# Substitutions in a minibinder against a bacterial MmcQ-like protein

The target is a bacterial MmcQ-like protein. Its site is a mostly helical surface, with a patch of aromatic and aliphatic side chains bordered by polar and charged ones.

Target sequence: MITLDKVRKLALALPEAKEEPHFEKISFRVSKKIFATVDQENKKIVLKFDQNDQDFFSAASKGSVYPIENKWGQQGWTCVEMKSTDLALFKDMLVVSYCGVAPKRLVEVVRQNSQYLKKNKFNL

Starting minibinder, 80 residues: MSKEKREEFEELRKVFLKHSEGYAERGDVIPFNVVFRVLEELDDPEARKEMREYAKVLEKIFEKTKDPELLKIIRELANA

Structure prediction before any mutation:
Amino acid sequence: MITLDKVRKLALALPEAKEEPHFEKISFRVSKKIFATVDQENKKIVLKFDQNDQDFFSAASKGSVYPIENKWGQQGWTCVEMKSTDLALFKDMLVVSYCGVAPKRLVEVVRQNSQYLKKNKFNL
Amino acid sequence: MSKEKREEFEELRKVFLKHSEGYAERGDVIPFNVVFRVLEELDDPEARKEMREYAKVLEKIFEKTKDPELLKIIRELANA
């Protein structure tokens, strides 16, 4: 299960990320733009993706990642179930959401530090 | 190997290839990593062959990427 404390640790490790209240929820922002919100009562995270990434991550999940209803989902806002979503997939999704709203200079920093491709893909 | 896991991979591969030119243009390694993690979870001789064949397809798609480190890694996988 993904916990709020895990989301905080992961989100605030991203450059210039800040936690702020967002109505009855918690938001994580970079340059004042939201890249994640957490609804602890309903155990849901909302991330923002472009259409391609929303489509991809929905397909990569077992139903635990899906567009929210209505035009917000059409604009890329995507629900992540905290109870059932794989943590490794969530880490990937969080970085992608951040890079979709962050200034280009910060996106370059994060992409240069991409650790997933370097770590285990060549032990064939 | 689970038939369900195999079907999940085939759907994911289809969606990845649909969007692959966009991933190549921005040098985005993360969708590539997700696909390879799913292939590793299948964990059979056919999955390893598919990883190499998939890397060769990705090499062609990512040839124009402005990220030489990504392209180097894809080429190493294609020739492993």

All the complexes here are models, and the binding outcomes are predicted from them rather than measured.

At the start, binder helix 1 lays Leu12, Val15 and Phe16 against target Phe56. Helix 2 meets the same ring with Pro31, Val34 and Val35, and also reaches target Leu89 and Asp92. Each variant is built on the running best, initially this starting design, and compared with it.

## L12H and L70V

Checked in silico, L12H with L70V looks like a major downgrade. Binder Leu12 normally sits against target Phe56, Ala59 and Ala60, and the variant cannot be placed reliably on the target. A polar imidazole probably suits that greasy patch poorly. Binder Leu70, in helix 4, has no lasting target contact, though shortening it could affect the fold.

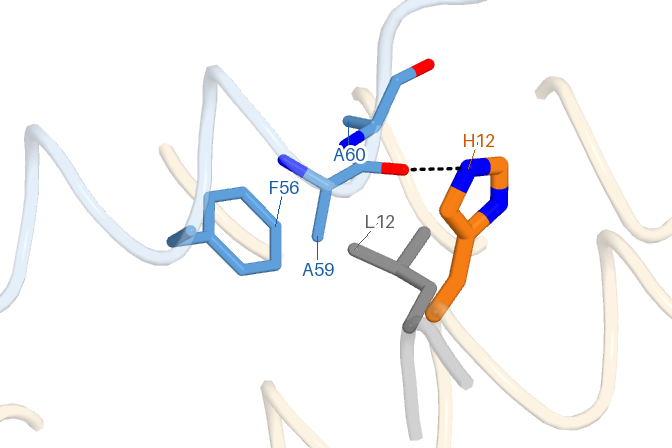
L12H beside target Phe56, Ala59 and Ala60, with the old side chain gray, the new one orange and target residues blue. Each close-up shows one of several predicted models, with close polar atoms joined by dashes; the text goes by what most predictions agree on, which may be fewer bonds.

## R26G and R37H

Following R26G and R37H, this binder is predicted to bind far more weakly, and its position becomes uncertain. The substitutions remove two salt bridges, from binder Arg26 to target Asp50 and from binder Arg37 to target Asp92. Histidine is shorter than arginine and mostly neutral, while glycine can loosen a helix, so either could be responsible.

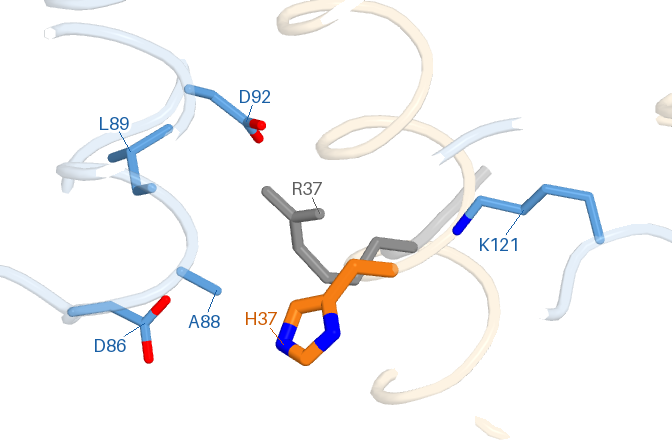
R37H, laid onto the earlier design's pose, near target Ala88, Leu89, Asp92 and Lys121.

## R26Q and F36W

The R26Q/F36W variant is expected to bind about as well as the running best. Binder Gln26 loses the salt bridge but keeps a backbone hydrogen bond with target Arg111. In helix 2, Trp36 reaches target Lys121, Phe122 and Leu124, where phenylalanine had no consistent partner. The effects may cancel, or both may be small. The starting design stays.

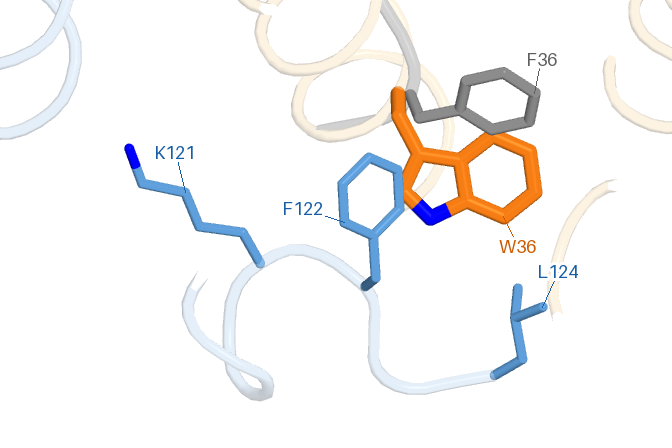
F36W with target Lys121, Phe122 and Leu124.

## E8Y and P45E

Modeled here is E8Y with P45E, and the pair appears to enhance binding greatly. In helix 1, binder Glu8 touched only target Lys62; Tyr8 lies against both Lys62 and Ala60 and hydrogen-bonds to the Ala60 backbone. Position 45, in helix 3, makes no stable target contact either way, so the ring with its anchoring hydroxyl is the likelier cause. Both substitutions carry forward.

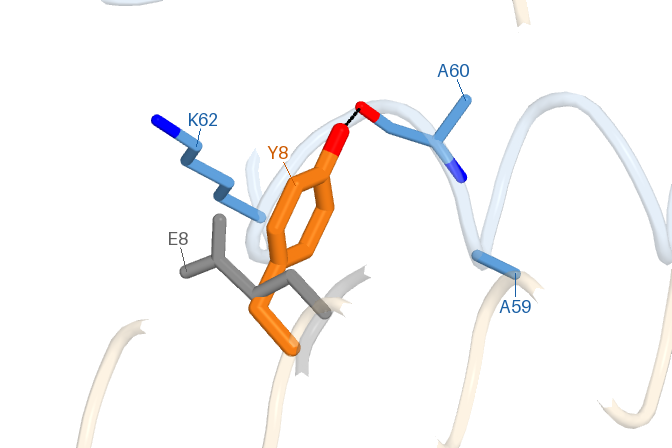
E8Y beside target Ala59, Ala60 and Lys62.

## Y23W and N33R

The Y23W/N33R form is predicted to grip the target more tightly. Binder Tyr23, in helix 1, hydrogen-bonded to the backbone of target Asn52. Trp23 instead rests on target Asn52 and Phe56 and hydrogen-bonds to Asp53, plausibly because an indole offers both a broad face and an NH donor. Binder residue 33 only trades a glancing contact with target Lys118 for one with Ser114. Both join the running best.

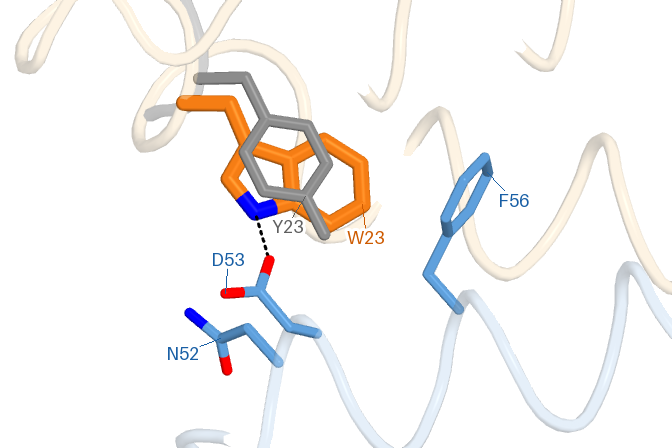
Y23W with target Asn52, Asp53 and Phe56.

## W23Y and V34I

Computed binding deteriorates sharply after W23Y and V34I. Binder Tyr23 gives up the indole's contacts with target Phe56 and Asp53. Binder Val34 fitted against target Phe56, Leu89 and Asp92, whereas Ile34 keeps only Phe56, and binder Arg37 leaves target Ala88. The extra carbon may push helix 2 outward, compounding the loss of tryptophan.

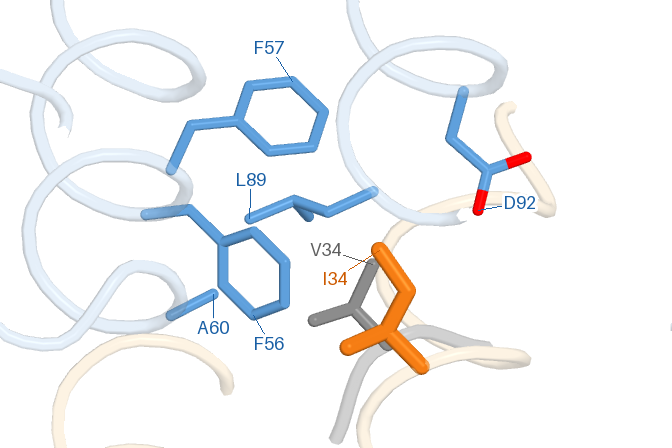
V34I among target Phe56, Phe57, Ala60, Leu89 and Asp92.

## F16S and W23R

In silico, F16S with W23R looks like a severe downgrade, with no dependable bound arrangement. Binder Phe16 and Trp23 both leaned on target Phe56. A small polar serine and a flexible, charged arginine probably leave much of that ring uncovered.

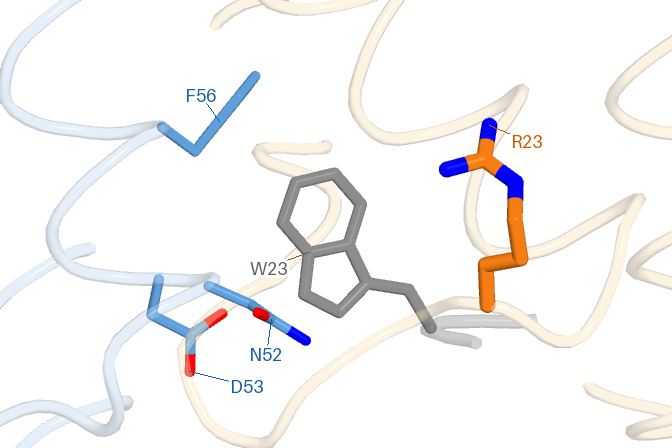
W23R, superimposed on the earlier design's pose, with target Asn52, Asp53 and Phe56.

## Y8E and W23Y

Following Y8E and W23Y, the binder is expected to bind much more weakly. Binder Glu8 keeps target Lys62 but loses Ala60, Tyr23 merely grazes target Asn52, Asp53 and Phe56, and the binder shifts. Since its Glu45 and Arg33 are still present, this double reversion supports Tyr8 and Trp23, taken together, as the source of the earlier gains.

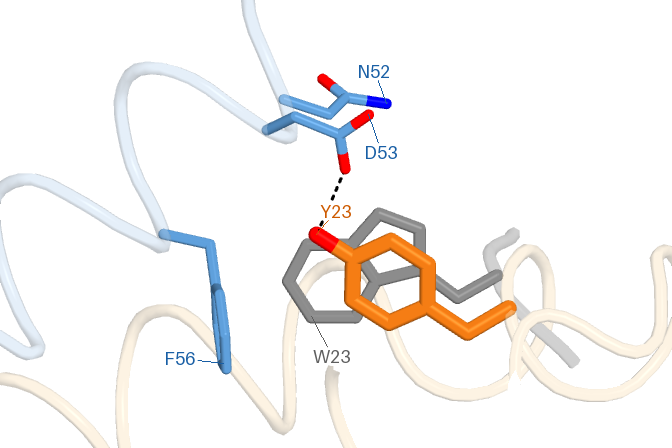
W23Y near target Asn52, Asp53 and Phe56.

## F16L and H19Q

The F16L/H19Q variant is predicted to bind far less avidly than the running best, and no convincing complex emerges. Binder Phe16 contacted target Phe56, while His19, a turn along helix 1, hydrogen-bonded to target Asn52 and Asp55. Leucine is still hydrophobic and glutamine can still hydrogen-bond, so ring shape may matter at one or both positions.

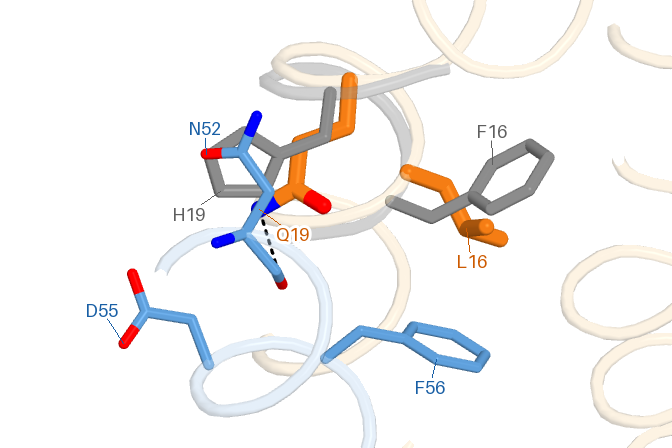
H19Q and F16L with target Asn52, Asp55 and Phe56.

## Y8R and E11R

When Y8R and E11R are modeled, they appear to impair binding badly. Binder Arg8 hydrogen-bonds to the backbone of target Ala60 and Ser61, and Arg11 settles onto target Ala59. However, the ring's packing on Ala60 goes, binder Phe16 leaves target Phe56, and binder Trp23 loses target Asn52 and Asp53. The new contacts seem a poor trade for that seating of helix 1.

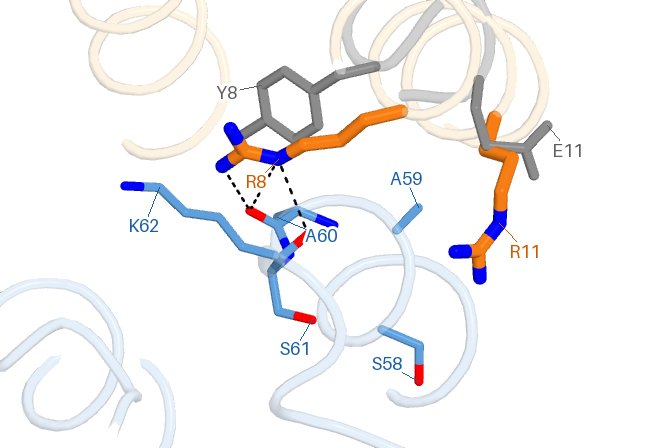
Y8R and E11R along target Ser58 through Lys62.

## Y8A and Y54M

The Y8A/Y54M form grips the modeled target much less tightly. Binder Ala8 is too short to keep tyrosine's contacts with target Ala60 and Lys62, and binder Trp23 slips off target Asn52. That fits an anchoring role for Tyr8, although Y54M, in helix 3 and without a regular target contact, could disturb the fold.

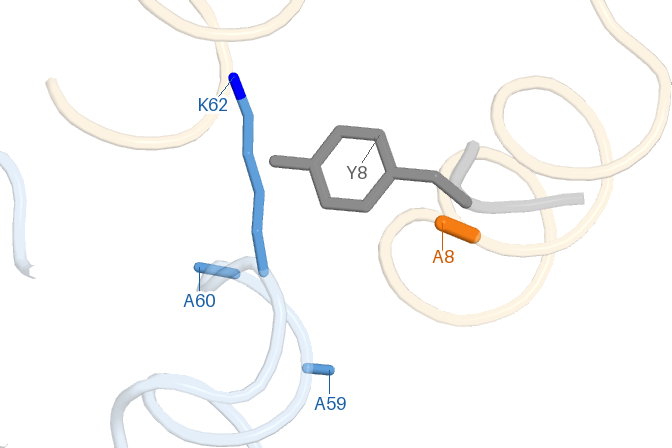
Y8A opposite target Ala59, Ala60 and Lys62.

## F16I and W23Q

Predicted binding falls steeply after F16I and W23Q, and the binder finds no trustworthy placement. Again, two binder rings are withdrawn from target Phe56. Branched isoleucine and polar glutamine apparently cannot jointly stand in for those flat surfaces.

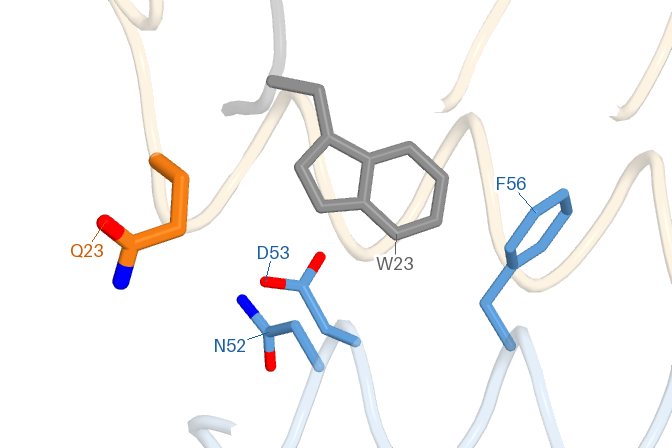
W23Q, overlaid on the earlier design's pose, with target Asn52, Asp53 and Phe56.

## L12I and K18Q

Checked computationally, L12I with K18Q looks like a downgrade. Binder Ile12 still touches target Ala59 and Ala60 but no longer reaches Phe56, suggesting that even the position of a side chain's branch matters. Binder residue 18 has no persistent target contact in either form. A new salt bridge from binder Glu41 to target Lys62 does not make up the difference.

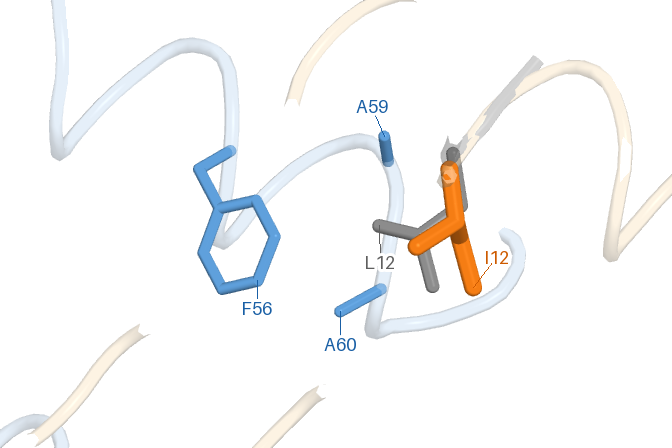
L12I beside target Phe56, Ala59 and Ala60.

## Y8R and P31L

Following Y8R and P31L, the binder is computed to bind far more weakly. Binder Arg8 keeps the hydrogen bond to target Ala60 but brings positive charge close to Lys62. Binder Leu31 reaches target Phe57 as well as Phe56, yet binder Leu12 loses target Ala59 and Ala60, and binder Phe16 loses Phe56. Leucine may act as a wedge, but Phe16 also disengages in the other Arg8 variant.

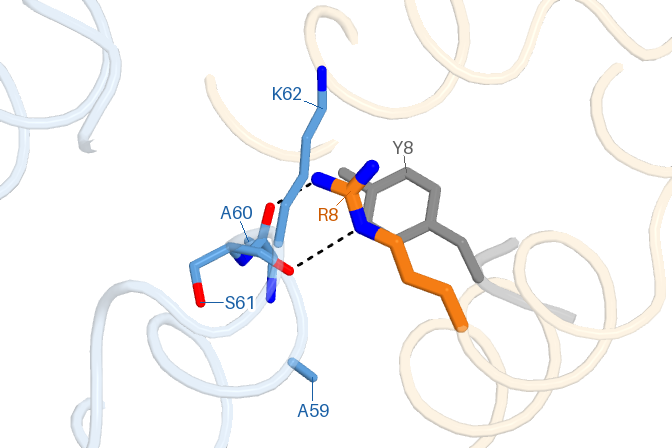
Y8R with target Ala59, Ala60, Ser61 and Lys62.

## F16G and R26V

The F16G/R26V variant is expected to bind much less avidly than the running best. Binder Gly16 hardly reaches target Phe56, and the binder moves on the site. Its Arg26 only brushed target Asp50 and Arg111 in this background, so losing those contacts to valine probably matters less than losing the ring. Both new residues may also weaken helix 1.

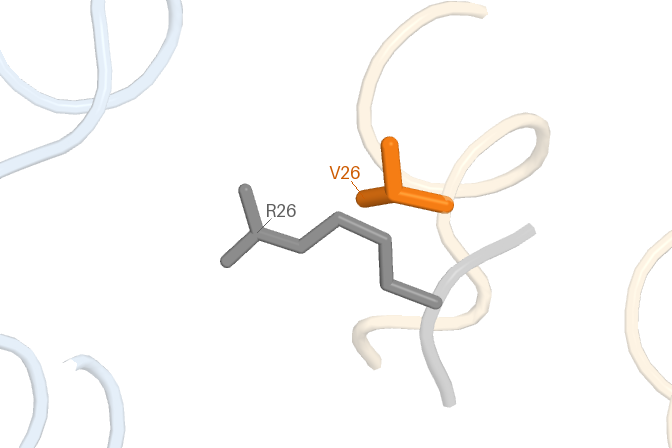
R26V, with the old binder laid onto the new pose and no target residue near enough to draw.

## H19F and F36A

Modeled in this case is H19F with F36A, and it appears to enhance binding. Binder Phe19 still lies against target Asn52 but gives up histidine's hydrogen bonds to Asn52 and Asp55, so those bonds seem dispensable. Binder residue 36 has no sustained target contact before or after. The contacts do not explain the gain; easier burial of a nonpolar ring and alanine's preference for helices are both possibilities. Both substitutions are kept.

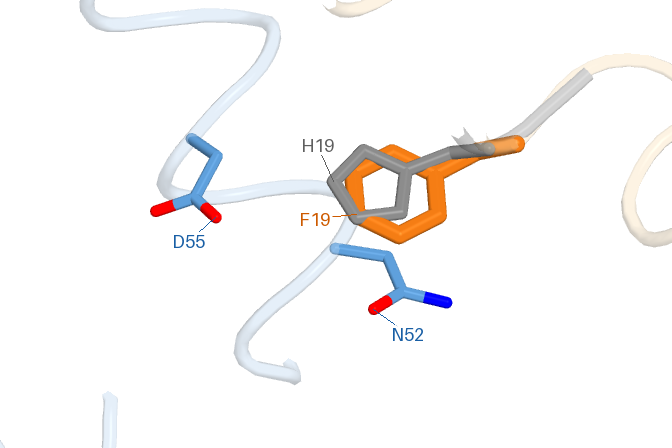
H19F beside target Asn52 and Asp55.

## What this target wants from a binder

The overall best design carries E8Y, H19F, Y23W, N33R, F36A and P45E. It is predicted to bind far better than the start, with a confidently modeled interface.

Final sequence: MSKEKREYFEELRKVFLKFSEGWAERGDVIPFRVVARVLEELDDEEARKEMREYAKVLEKIFEKTKDPELLKIIRELANA

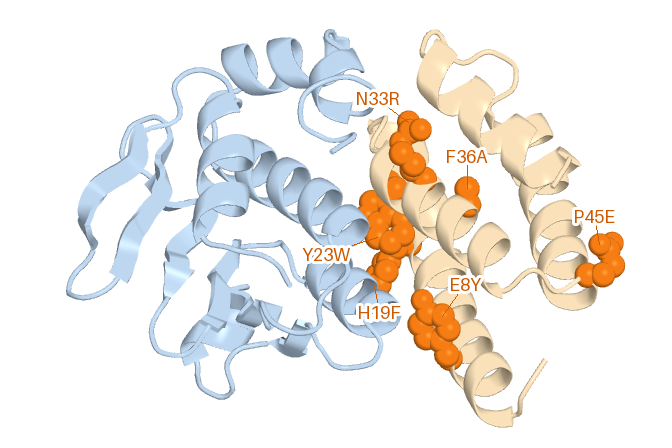
The whole final complex, with the target pale blue, the binder pale orange and side chains that differ from the start as orange spheres.

The predictions favor a closely fitted hydrophobic enclosure around target Phe56, formed by binder Leu12, Val15, Phe16 and Trp23 on one helix and Pro31, Val34 and Val35 on the other. At the edges, they favor aromatics that both pack and donate a hydrogen bond: binder Tyr8 to the backbone of target Ala60, and Trp23 to target Asp53. A plain phenyl ring serves at binder position 19. The best design also retains Ile30 against target Val95 and Val96, and Arg37 paired with target Asp92.

The models argue against small or charged residues at binder position 8, and against giving up the rings at 16 and 23. Even conservative hydrophobic substitutions at 12 and 34 appear only in poorer variants, as does extra bulk at 31, and added peripheral salt bridges do not rescue lost central packing. Because the substitutions come in pairs, these preferences for individual positions remain inferences.